A nanobody against a TlpA family protein disulfide reductase

The surface this nanobody covers is made mostly of loops, flanked by short stretches of helix, on a TlpA family protein disulfide reductase from Ilumatobacter sp. Nothing here is measured in a lab: the structures and the effect of every swap are computed predictions.

Target sequence: MAGNALTIDAAAQGPTMVVFLAHSCPHCNAEIPVLIDWMASGGLPEGLQIMGVPTAVSRNAVNYPPDEWLAGRGWPWPVLVDESSGDGGAGTAAEAFGATAWPYLVIIGADGLVKVRATGEQTIDELTQLVSAALGT

Starting nanobody: QVKLQESGGGLVQPGGSLRLSCASSVPISDRFDMGWYRQAPGKQRELVAGIDIYGNTNYADSVKGRFTISRDDAKNTVFLQMNSLTTEDTAVYYCNANLAKYYGFTEYWGQGTQVTVSS

Predicted starting complex, target first:
Amino acid sequence: MAGNALTIDAAAQGPTMVVFLAHSCPHCNAEIPVLIDWMASGGLPEGLQIMGVPTAVSRNAVNYPPDEWLAGRGWPWPVLVDESSGDGGAGTAAEAFGATAWPYLVIIGADGLVKVRATGEQTIDELTQLVSAALGT
Amino acid sequence: QVKLQESGGGLVQPGGSLRLSCASSVPISDRFDMGWYRQAPGKQRELVAGIDIYGNTNYADSVKGRFTISRDDAKNTVFLQMNSLTTEDTAVYYCNANLAKYYGFTEYWGQGTQVTVSS
């Protein structure tokens, strides 16, 4: 799938949380187990889709390449990759949502509108509050 | 305009040591993940060692335990300490800077410095 823009269709798929992750970023590496624990604890609402989007890809940095990094960390959700960059980065998607720091989280409602944007590490309680705010619960 | 200048290459006997330096024309602190690559005649260029903006390092298997990458961000300089050299280490060594924290892709290369390991 070379050169294609990434598309997220929350109207067809339901509400969606998009998580932008950099493989060498310590905050991203710290957040992955929190997200997995959040899912395991039953905190993840039924119907909420989660997607990972690799960003800030660097051959010089640890944990390259990002697909092996996420697999090795036990990331259980789909991963979107923009092959137009040649290194599996998702720069076009990150730019479109205004990501400027990592991890970066966007929640898109079923109406296709961005409801929440958040940067940095989130706790389970913060994740729950972000989803509640985004989905009106 | 980012310019990278390597130095420290030369001729060395097997078992010897060399220290390569790479000076950047701009600050590298919190900006670039740095790397050393090498290319022997007739071979593809390969990553030798990398050091990211967080100070974490990674090495090709062929150089682990013999080579050490380091960075001095105050001097905008990256080093490769090369110990226990063998003839298989003969190559042109290139400094590489990859723009960190960027959702696109941007890199810069030095012109290279020749390392020759010969008895």
């Amino acid at each position: 799938m070379a050169g294609n823009a990434l598309t997220i269709d929350a109207a067809a798929q339901g509400p969606t949380m998009v998580v932008f992750l950099a493989h060498s970023c310590p905050h991203c590496n710290a957040e992955i187990p929190v997200l997995i624990d959040w899912m395991a604890s039953g905190g993840l609402p039924e119907g909420l889709q989660i997607m990972g989007v690799p960003t800030a890809v660097s051959r010089n940095a640890v944990n390259y390449p990002p697909d092996e990094w996420l697999a090795g960390r036990g990331w259980p959700w789909p991963v979107l990759v923009d092959e137009s960059s040649g290194d599996g980065g998702a720069g076009t998607a990150a730019e479109a949502f205004g990501a400027t720091a990592w991890p970066y989280l966007v929640i898109i409602g079923a109406d296709g509108l961005v409801k929440v944007r958040a940067t940095g590490e989130q706790t389970i309680d913060e994740l729950t509050q972000l989803v509640s705010a985004a989905l009106g619960t | 305009q980012v310019k990278l200048q390597e130095s420290g290459g030369g001729l060395v006997q097997p078992g010897g040591s060399l220290r390569l330096s790479c000076a950047s024309s701009v600050p590298i602190s919190d900006r670039f993940d740095m790397g050393w690559y090498r290319q022997a005649p007739g071979k593809q260029r390969e990553l030798v060692a990398g050091i990211d903006i967080y100070g974490n390092t990674n090495y090709a298997d062929s150089v682990k335990g013999r080579f050490t990458i380091s960075r001095d961000d105050a001097k905008n300089t990256v080093f490769l300490q090369m110990n226990s050299l063998t003839t298989e280490d003969t190559a042109v060594y290139y400094c590489n800077a990859n723009l960190a924290k960027y959702y696109g892709f941007t890199e810069y290369w030095g012109q290279g410095t020749q390392v020759t390991v010969s008895s």

Numbering runs sequentially along each chain, with no antibody scheme. At the start, the target's Ala56 to Val62 loop meets all three CDRs, while CDR2 also covers target Ser24 to Pro26 and CDR3 reaches target Gly91, Ala94, Glu95 and Trp102. Every swap is in the binder and is judged against the template, the best design so far.

1. Let's talk about aspartate 33 to serine. It is predicted to hurt binding badly. In CDR1, Asp33 hydrogen-bonds to target Ser58 and, through a backbone bond, to Asn60. With serine, no reliable placement emerges, perhaps because a shorter, neutral side chain cannot stand in for the carboxylate.

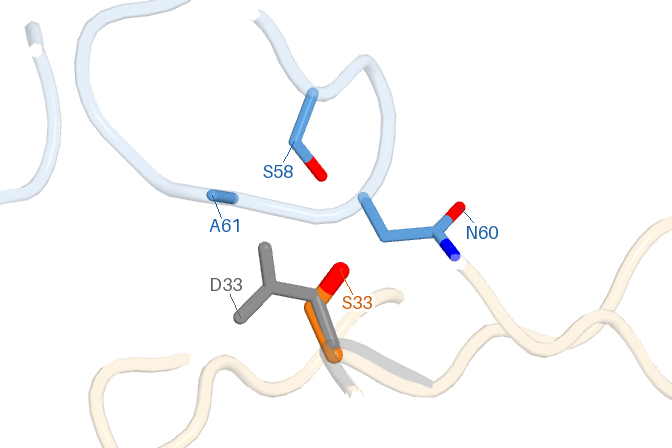
Aspartate 33 to serine overlaid on the template's pose near target Ser58, Asn60 and Ala61, with the old side chain gray, the new orange and the target blue. Throughout, dashed lines are the polar contacts of just the one model drawn; only those that persist from model to model count as bonds in the text.

2. Aspartate 52 to phenylalanine, tyrosine 54 to proline and phenylalanine 105 to arginine: probably a far worse binder. In CDR2, Asp52 rests on target Ala61 and Tyr54 covers Ser24 to Pro26, while CDR3's Phe105 only grazes the target. The docking becomes uncertain, and no one swap can be blamed.

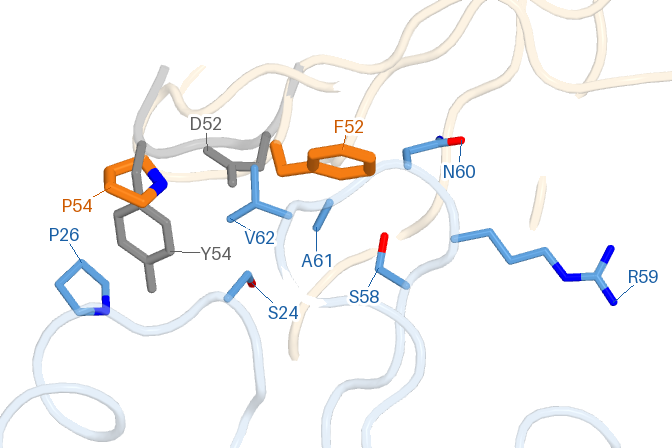
Aspartate 52 to phenylalanine and tyrosine 54 to proline, overlaid near target Ser24, Pro26 and Ala61.

3. The asparagine 98 to tyrosine form is predicted to grip the target more tightly. In CDR3, Asn98 contacts only target Ser58. Tyrosine hydrogen-bonds to the backbone of target Val57 and lies against both Ser58 and Arg59, so the gain plausibly comes from a ring spanning more of the loop. The pose shifts too: binder Ala100 meets target Ala56, and binder Tyr102 engages target Thr55 and Trp102, while binder Tyr103 leaves target Ala94 and Trp102. This becomes the template.

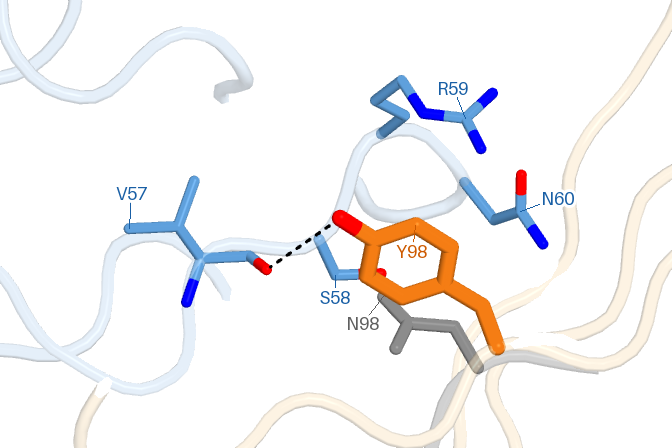
Asparagine 98 to tyrosine beside target Val57, Ser58 and Arg59.

4. Take aspartate 33 to valine, alanine 100 to tyrosine and tyrosine 102 to threonine. They are predicted to hurt binding severely. Valine cannot make Asp33's side-chain hydrogen bond, a ring may crowd target Ala56, and threonine offers less surface to target Ala99 and Trp102. Any of these could explain why the complex is no longer well defined.

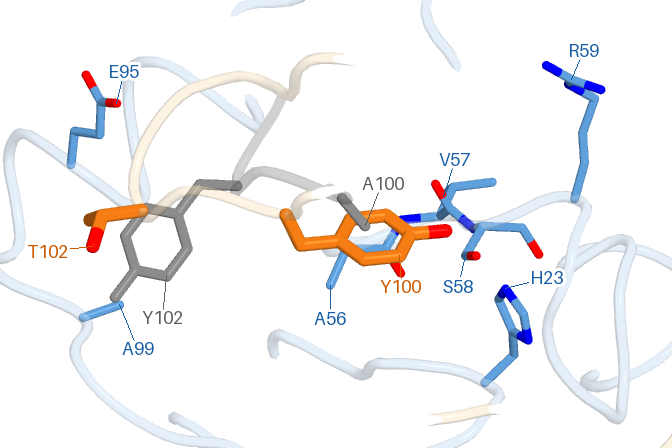
Tyrosine 102 to threonine and alanine 100 to tyrosine, overlaid near target Ala56, Glu95 and Ala99.

5. Glycine 35 to histidine: probably a much weaker binder. Gly35 in CDR1 just brushes target Asn60, which hydrogen-bonds to binder Tyr37 and Asn96. Histidine yields no convincing complex, and I suspect it fills space that Asn60 needs.

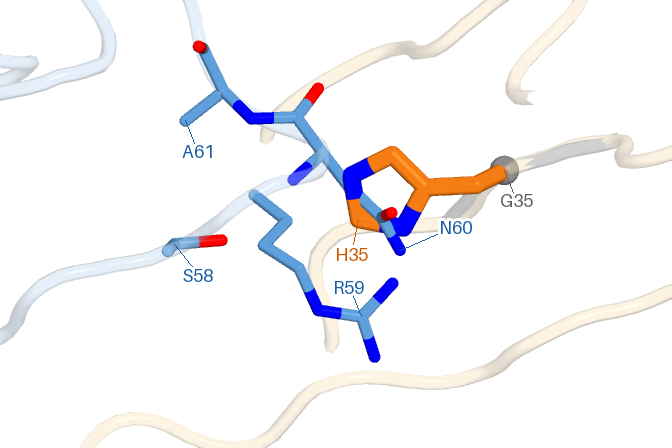
Glycine 35 to histidine, overlaid near target Arg59 and Asn60.

6. The form with glycine 50 to arginine, asparagine 58 to tyrosine and tyrosine 102 to glutamate is expected to grip far less tightly. Binder Gly50 sits beside target Asn60, and binder Asn58 bonds to that residue's backbone. The binding mode is left unresolved, possibly through crowding there or through a new negative charge near target Glu95.

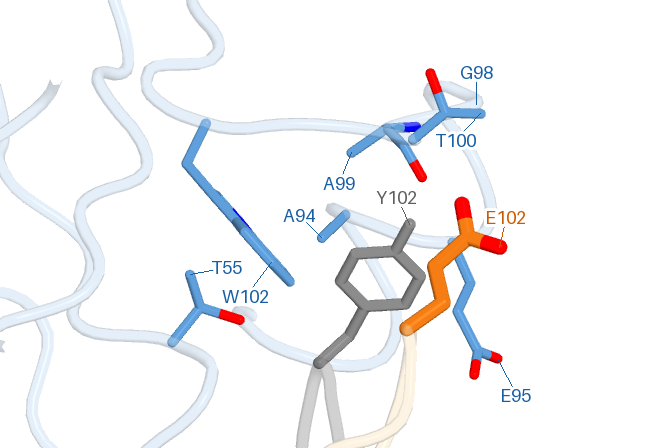
Tyrosine 102 to glutamate, overlaid near target Glu95, Ala99 and Trp102.

7. Consider alanine 100 to valine. It is predicted to hurt binding greatly. Binder Ala100 nestles against target Ala56, and valine leaves no trustworthy pose. A branched side chain may be too much for this spot, which would also fit the tyrosine in design 4.

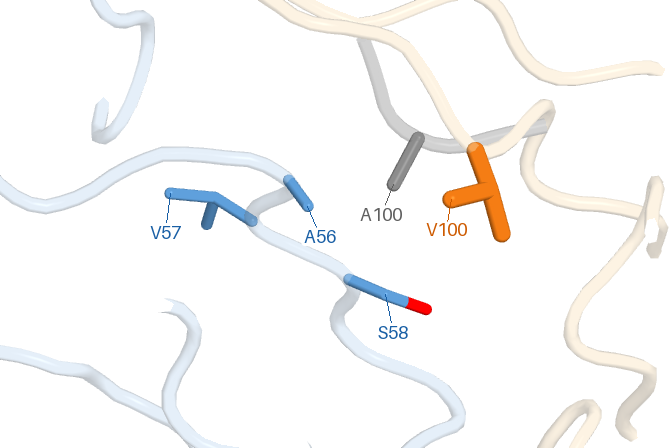
Alanine 100 to valine beside target Ala56, Val57 and Ser58.

8. Isoleucine 51 to leucine, aspartate 52 to proline and glutamate 107 to aspartate: probably a far poorer binder. Ile51 hardly meets the target, Asp52 leans on target Ala61, and Glu107 in CDR3 forms a salt bridge with target Arg59. The placement turns doubtful. Proline may distort CDR2, or aspartate may fall short of the arginine.

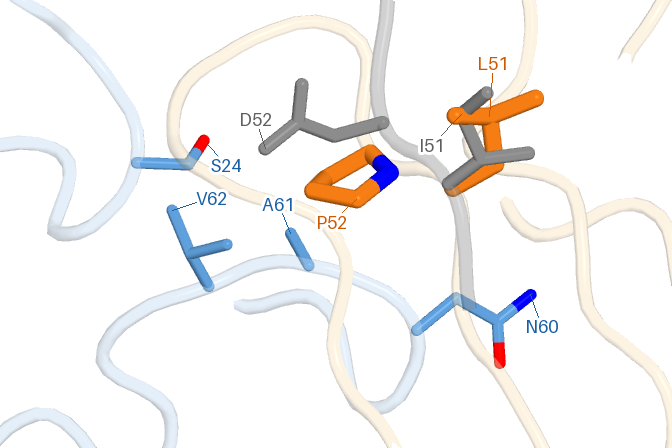
Aspartate 52 to proline and isoleucine 51 to leucine, overlaid near target Asn60, Ala61 and Val62.

9. The tyrosine 98 to glycine form is predicted to grip less tightly. The bond to target Val57 and the packing on Ser58 and Arg59 give way to a faint touch on Asn60. The pose shifts, and the contacts that binder Ala100 and Tyr102 gained in design 3 disappear, although Tyr103 regains target Ala94. The ring thus seems to position its CDR3 neighbours as well.

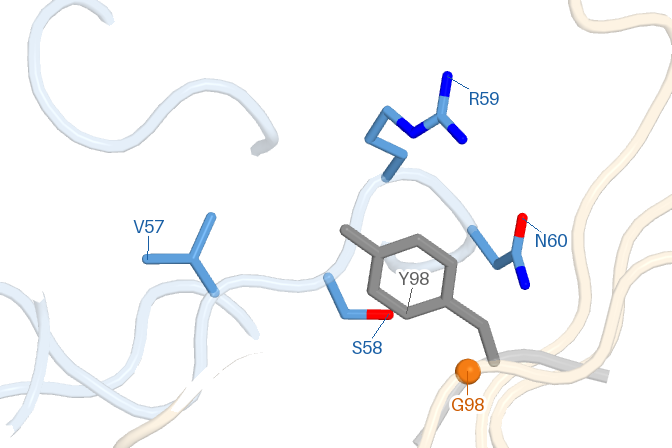
Tyrosine 98 to glycine beside target Val57 to Asn60.

10. Let's talk about tyrosine 54 to glycine. It is predicted to hurt binding badly. The ring covers target Ser24, Cys25 and Pro26, whereas glycine keeps no lasting contact. Aromatic rings pack well against proline, and a new contact between binder Ala100 and target Ser58 apparently cannot make up the loss.

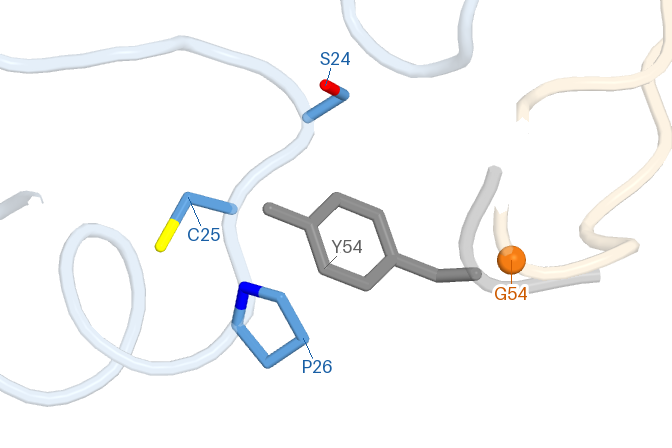
Tyrosine 54 to glycine beside target Ser24, Cys25 and Pro26.

11. Aspartate 33 to serine, tyrosine 98 to asparagine and tyrosine 102 to asparagine: probably a much worse binder. The carboxylate facing target Ser58 goes, along with the rings on target Arg59 and Trp102, and no dependable pose remains. The first two swaps are each unfavourable in earlier comparisons, so this says little about binder position 102.

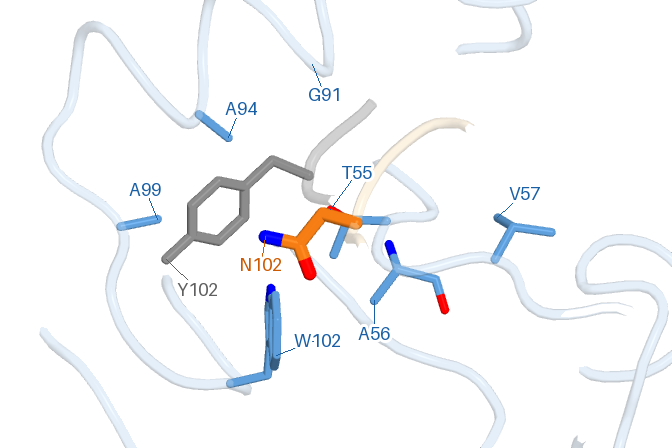
Tyrosine 102 to asparagine, overlaid near target Thr55, Ala99 and Trp102.

12. The glycine 35 to proline form is expected to grip far more weakly. Glycine's glancing contact with target Asn60 gives way to an uncertain docking. Proline adds bulk and removes a backbone NH, so it may crowd Asn60, as histidine might, or disturb the binder's own strand.

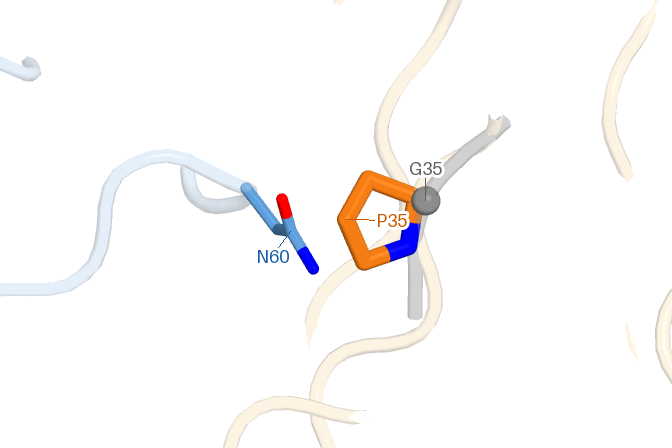
Glycine 35 to proline, overlaid near target Asn60.

13. Take tyrosine 54 to alanine, threonine 57 to tyrosine and glutamate 107 to tyrosine. They are predicted to hurt binding severely. The ring over target Pro26 and the charge paired with target Arg59 both go, while binder Thr57 only skims target Val62. No clear pose survives, which fits design 10 without isolating a cause.

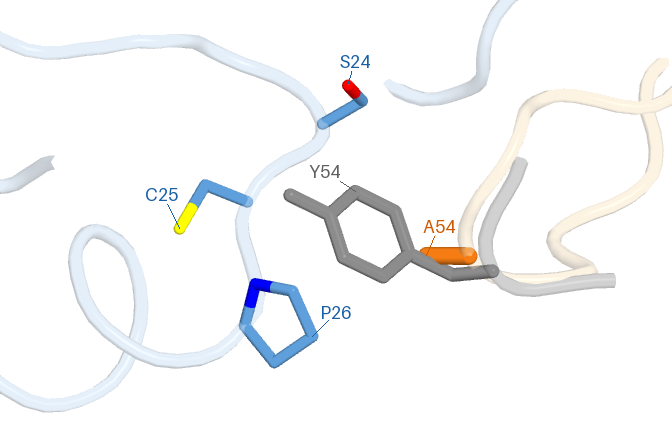
Tyrosine 54 to alanine, overlaid near target Ser24, Cys25 and Pro26.

14. Isoleucine 51 to asparagine, tyrosine 54 to asparagine and tyrosine 98 to isoleucine: probably a far weaker binder. Ile51 contributes little contact, but the two rings cover target Ser24 to Pro26 and Val57 to Arg59. Losing both may be why the nanobody finds no settled position.

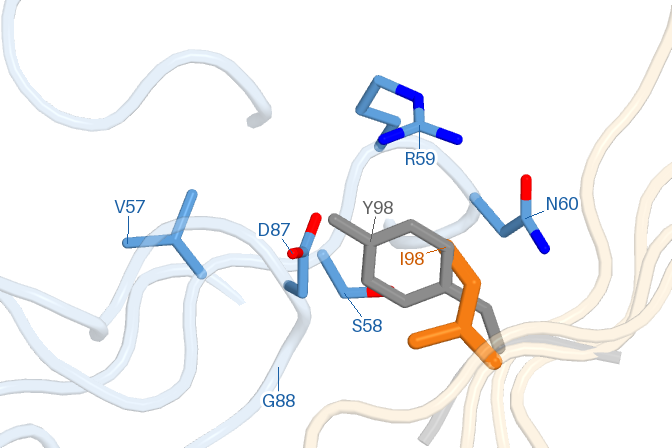
Tyrosine 98 to isoleucine beside target Val57, Ser58 and Arg59.

15. The form with serine 29 to alanine, tyrosine 98 to asparagine and tyrosine 102 to proline is predicted to grip much less tightly. Binder position 29 has no stable contact either way. In a shifted pose, Asn98 holds only target Ser58, which Asp33 now also packs against. Proline keeps the contacts with target Thr55 and Trp102 but loses Ala99 and Thr100. The reduced coverage by CDR3 probably matters.

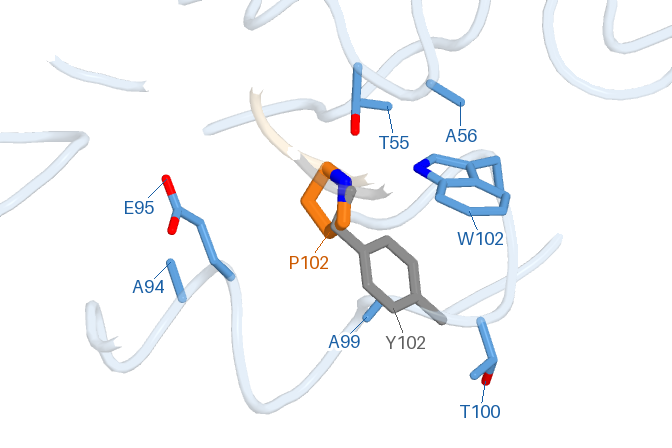
Tyrosine 102 to proline beside target Thr55, Ala99 and Trp102.

16. Consider asparagine 56 to valine. It is predicted to hurt binding. Both side chains at this CDR2 position rest on target Val62, and binder Asn58 now joins them there. The contacts do not explain the decline.

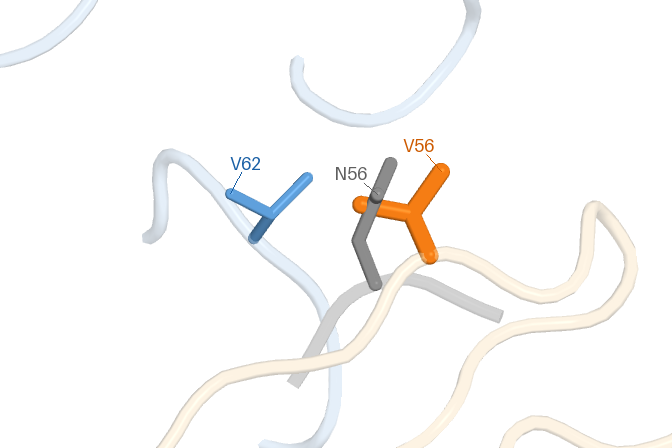
Asparagine 56 to valine beside target Val62.

17. Aspartate 52 to serine, tyrosine 98 to tryptophan and tyrosine 102 to leucine: probably a better binder. Serine only grazes target Ser24 and Ala61. Tryptophan preserves the bond to target Val57's backbone and the packing on Ser58 and Arg59. Leucine keeps target Thr55 and Trp102, trading Ala99 and Thr100 for Glu95. Elsewhere, binder Asn56 bonds to the backbone of target Ser24, binder Asn58 packs on Val62, and Asp33 packs on target Ser58. A smaller residue 52 may let CDR2 settle closer, but the credit cannot be divided. All three swaps enter the template.

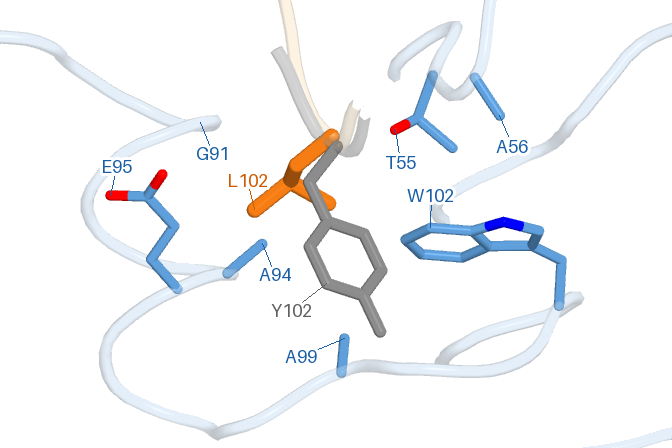
Tyrosine 102 to leucine beside target Thr55, Glu95 and Trp102.

18. The form with methionine 34 to threonine, glycine 50 to serine and serine 52 to leucine is expected to grip far less tightly. Met34 and Gly50 lightly touch target Asn60, and Ser52 lies between target Ser24 and Ala61. The pose becomes unreliable, perhaps from added bulk at 50 and 52 or from altered packing within the nanobody.

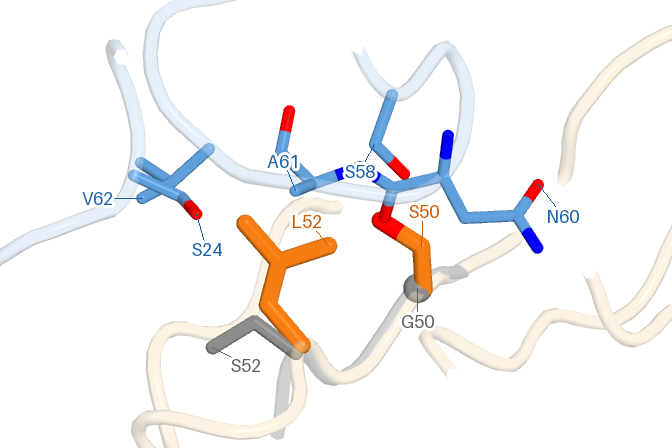
Serine 52 to leucine and glycine 50 to serine, overlaid near target Ser24, Asn60 and Ala61.

The best overall is design 17, which differs from the start by Ser52, Trp98 and Leu102. Its interface is modelled with confidence, and its predicted binding is far better than the starting nanobody's.

Final nanobody: QVKLQESGGGLVQPGGSLRLSCASSVPISDRFDMGWYRQAPGKQRELVAGISIYGNTNYADSVKGRFTISRDDAKNTVFLQMNSLTTEDTAVYYCNAWLAKLYGFTEYWGQGTQVTVSS

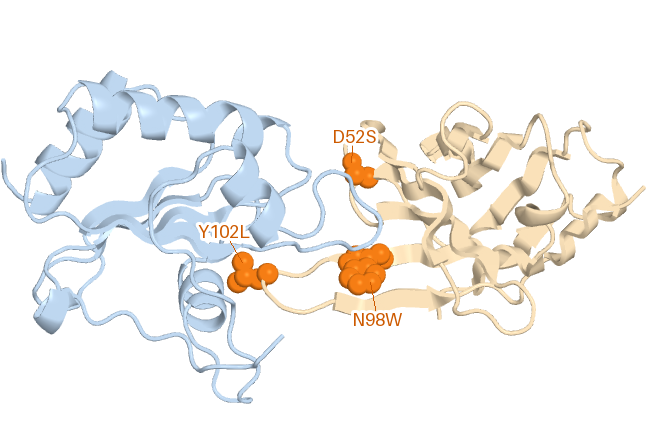
The final complex, with the target pale blue, the binder pale orange and the side chains that differ from the start as orange spheres.

For this target, the predictions favor a close fit around its Thr55 to Val62 loop, held by two aromatic side chains: tyrosine or tryptophan at binder 98 along target Val57 to Arg59, and tyrosine at binder 54 over target Ser24 to Pro26. Polar partners complete the fit, with binder Asp33 on target Ser58, Tyr37 and Asn96 on target Asn60, and Glu107 on target Arg59, though only Asp33 among these is tested alone. Asparagine is preferred to valine at binder 56, and leucine or tyrosine at binder 102 can pack on target Trp102.

The predictions also favor small residues where the chains come close: glycine at binder 35 and alanine at 100, with weaker evidence from combined swaps for glycine at 50 and serine at 52. What to avoid is stripping either anchoring ring, replacing the carboxylate at 33, or adding bulk or proline next to target Asn60, even where the existing residue seems to contribute almost nothing.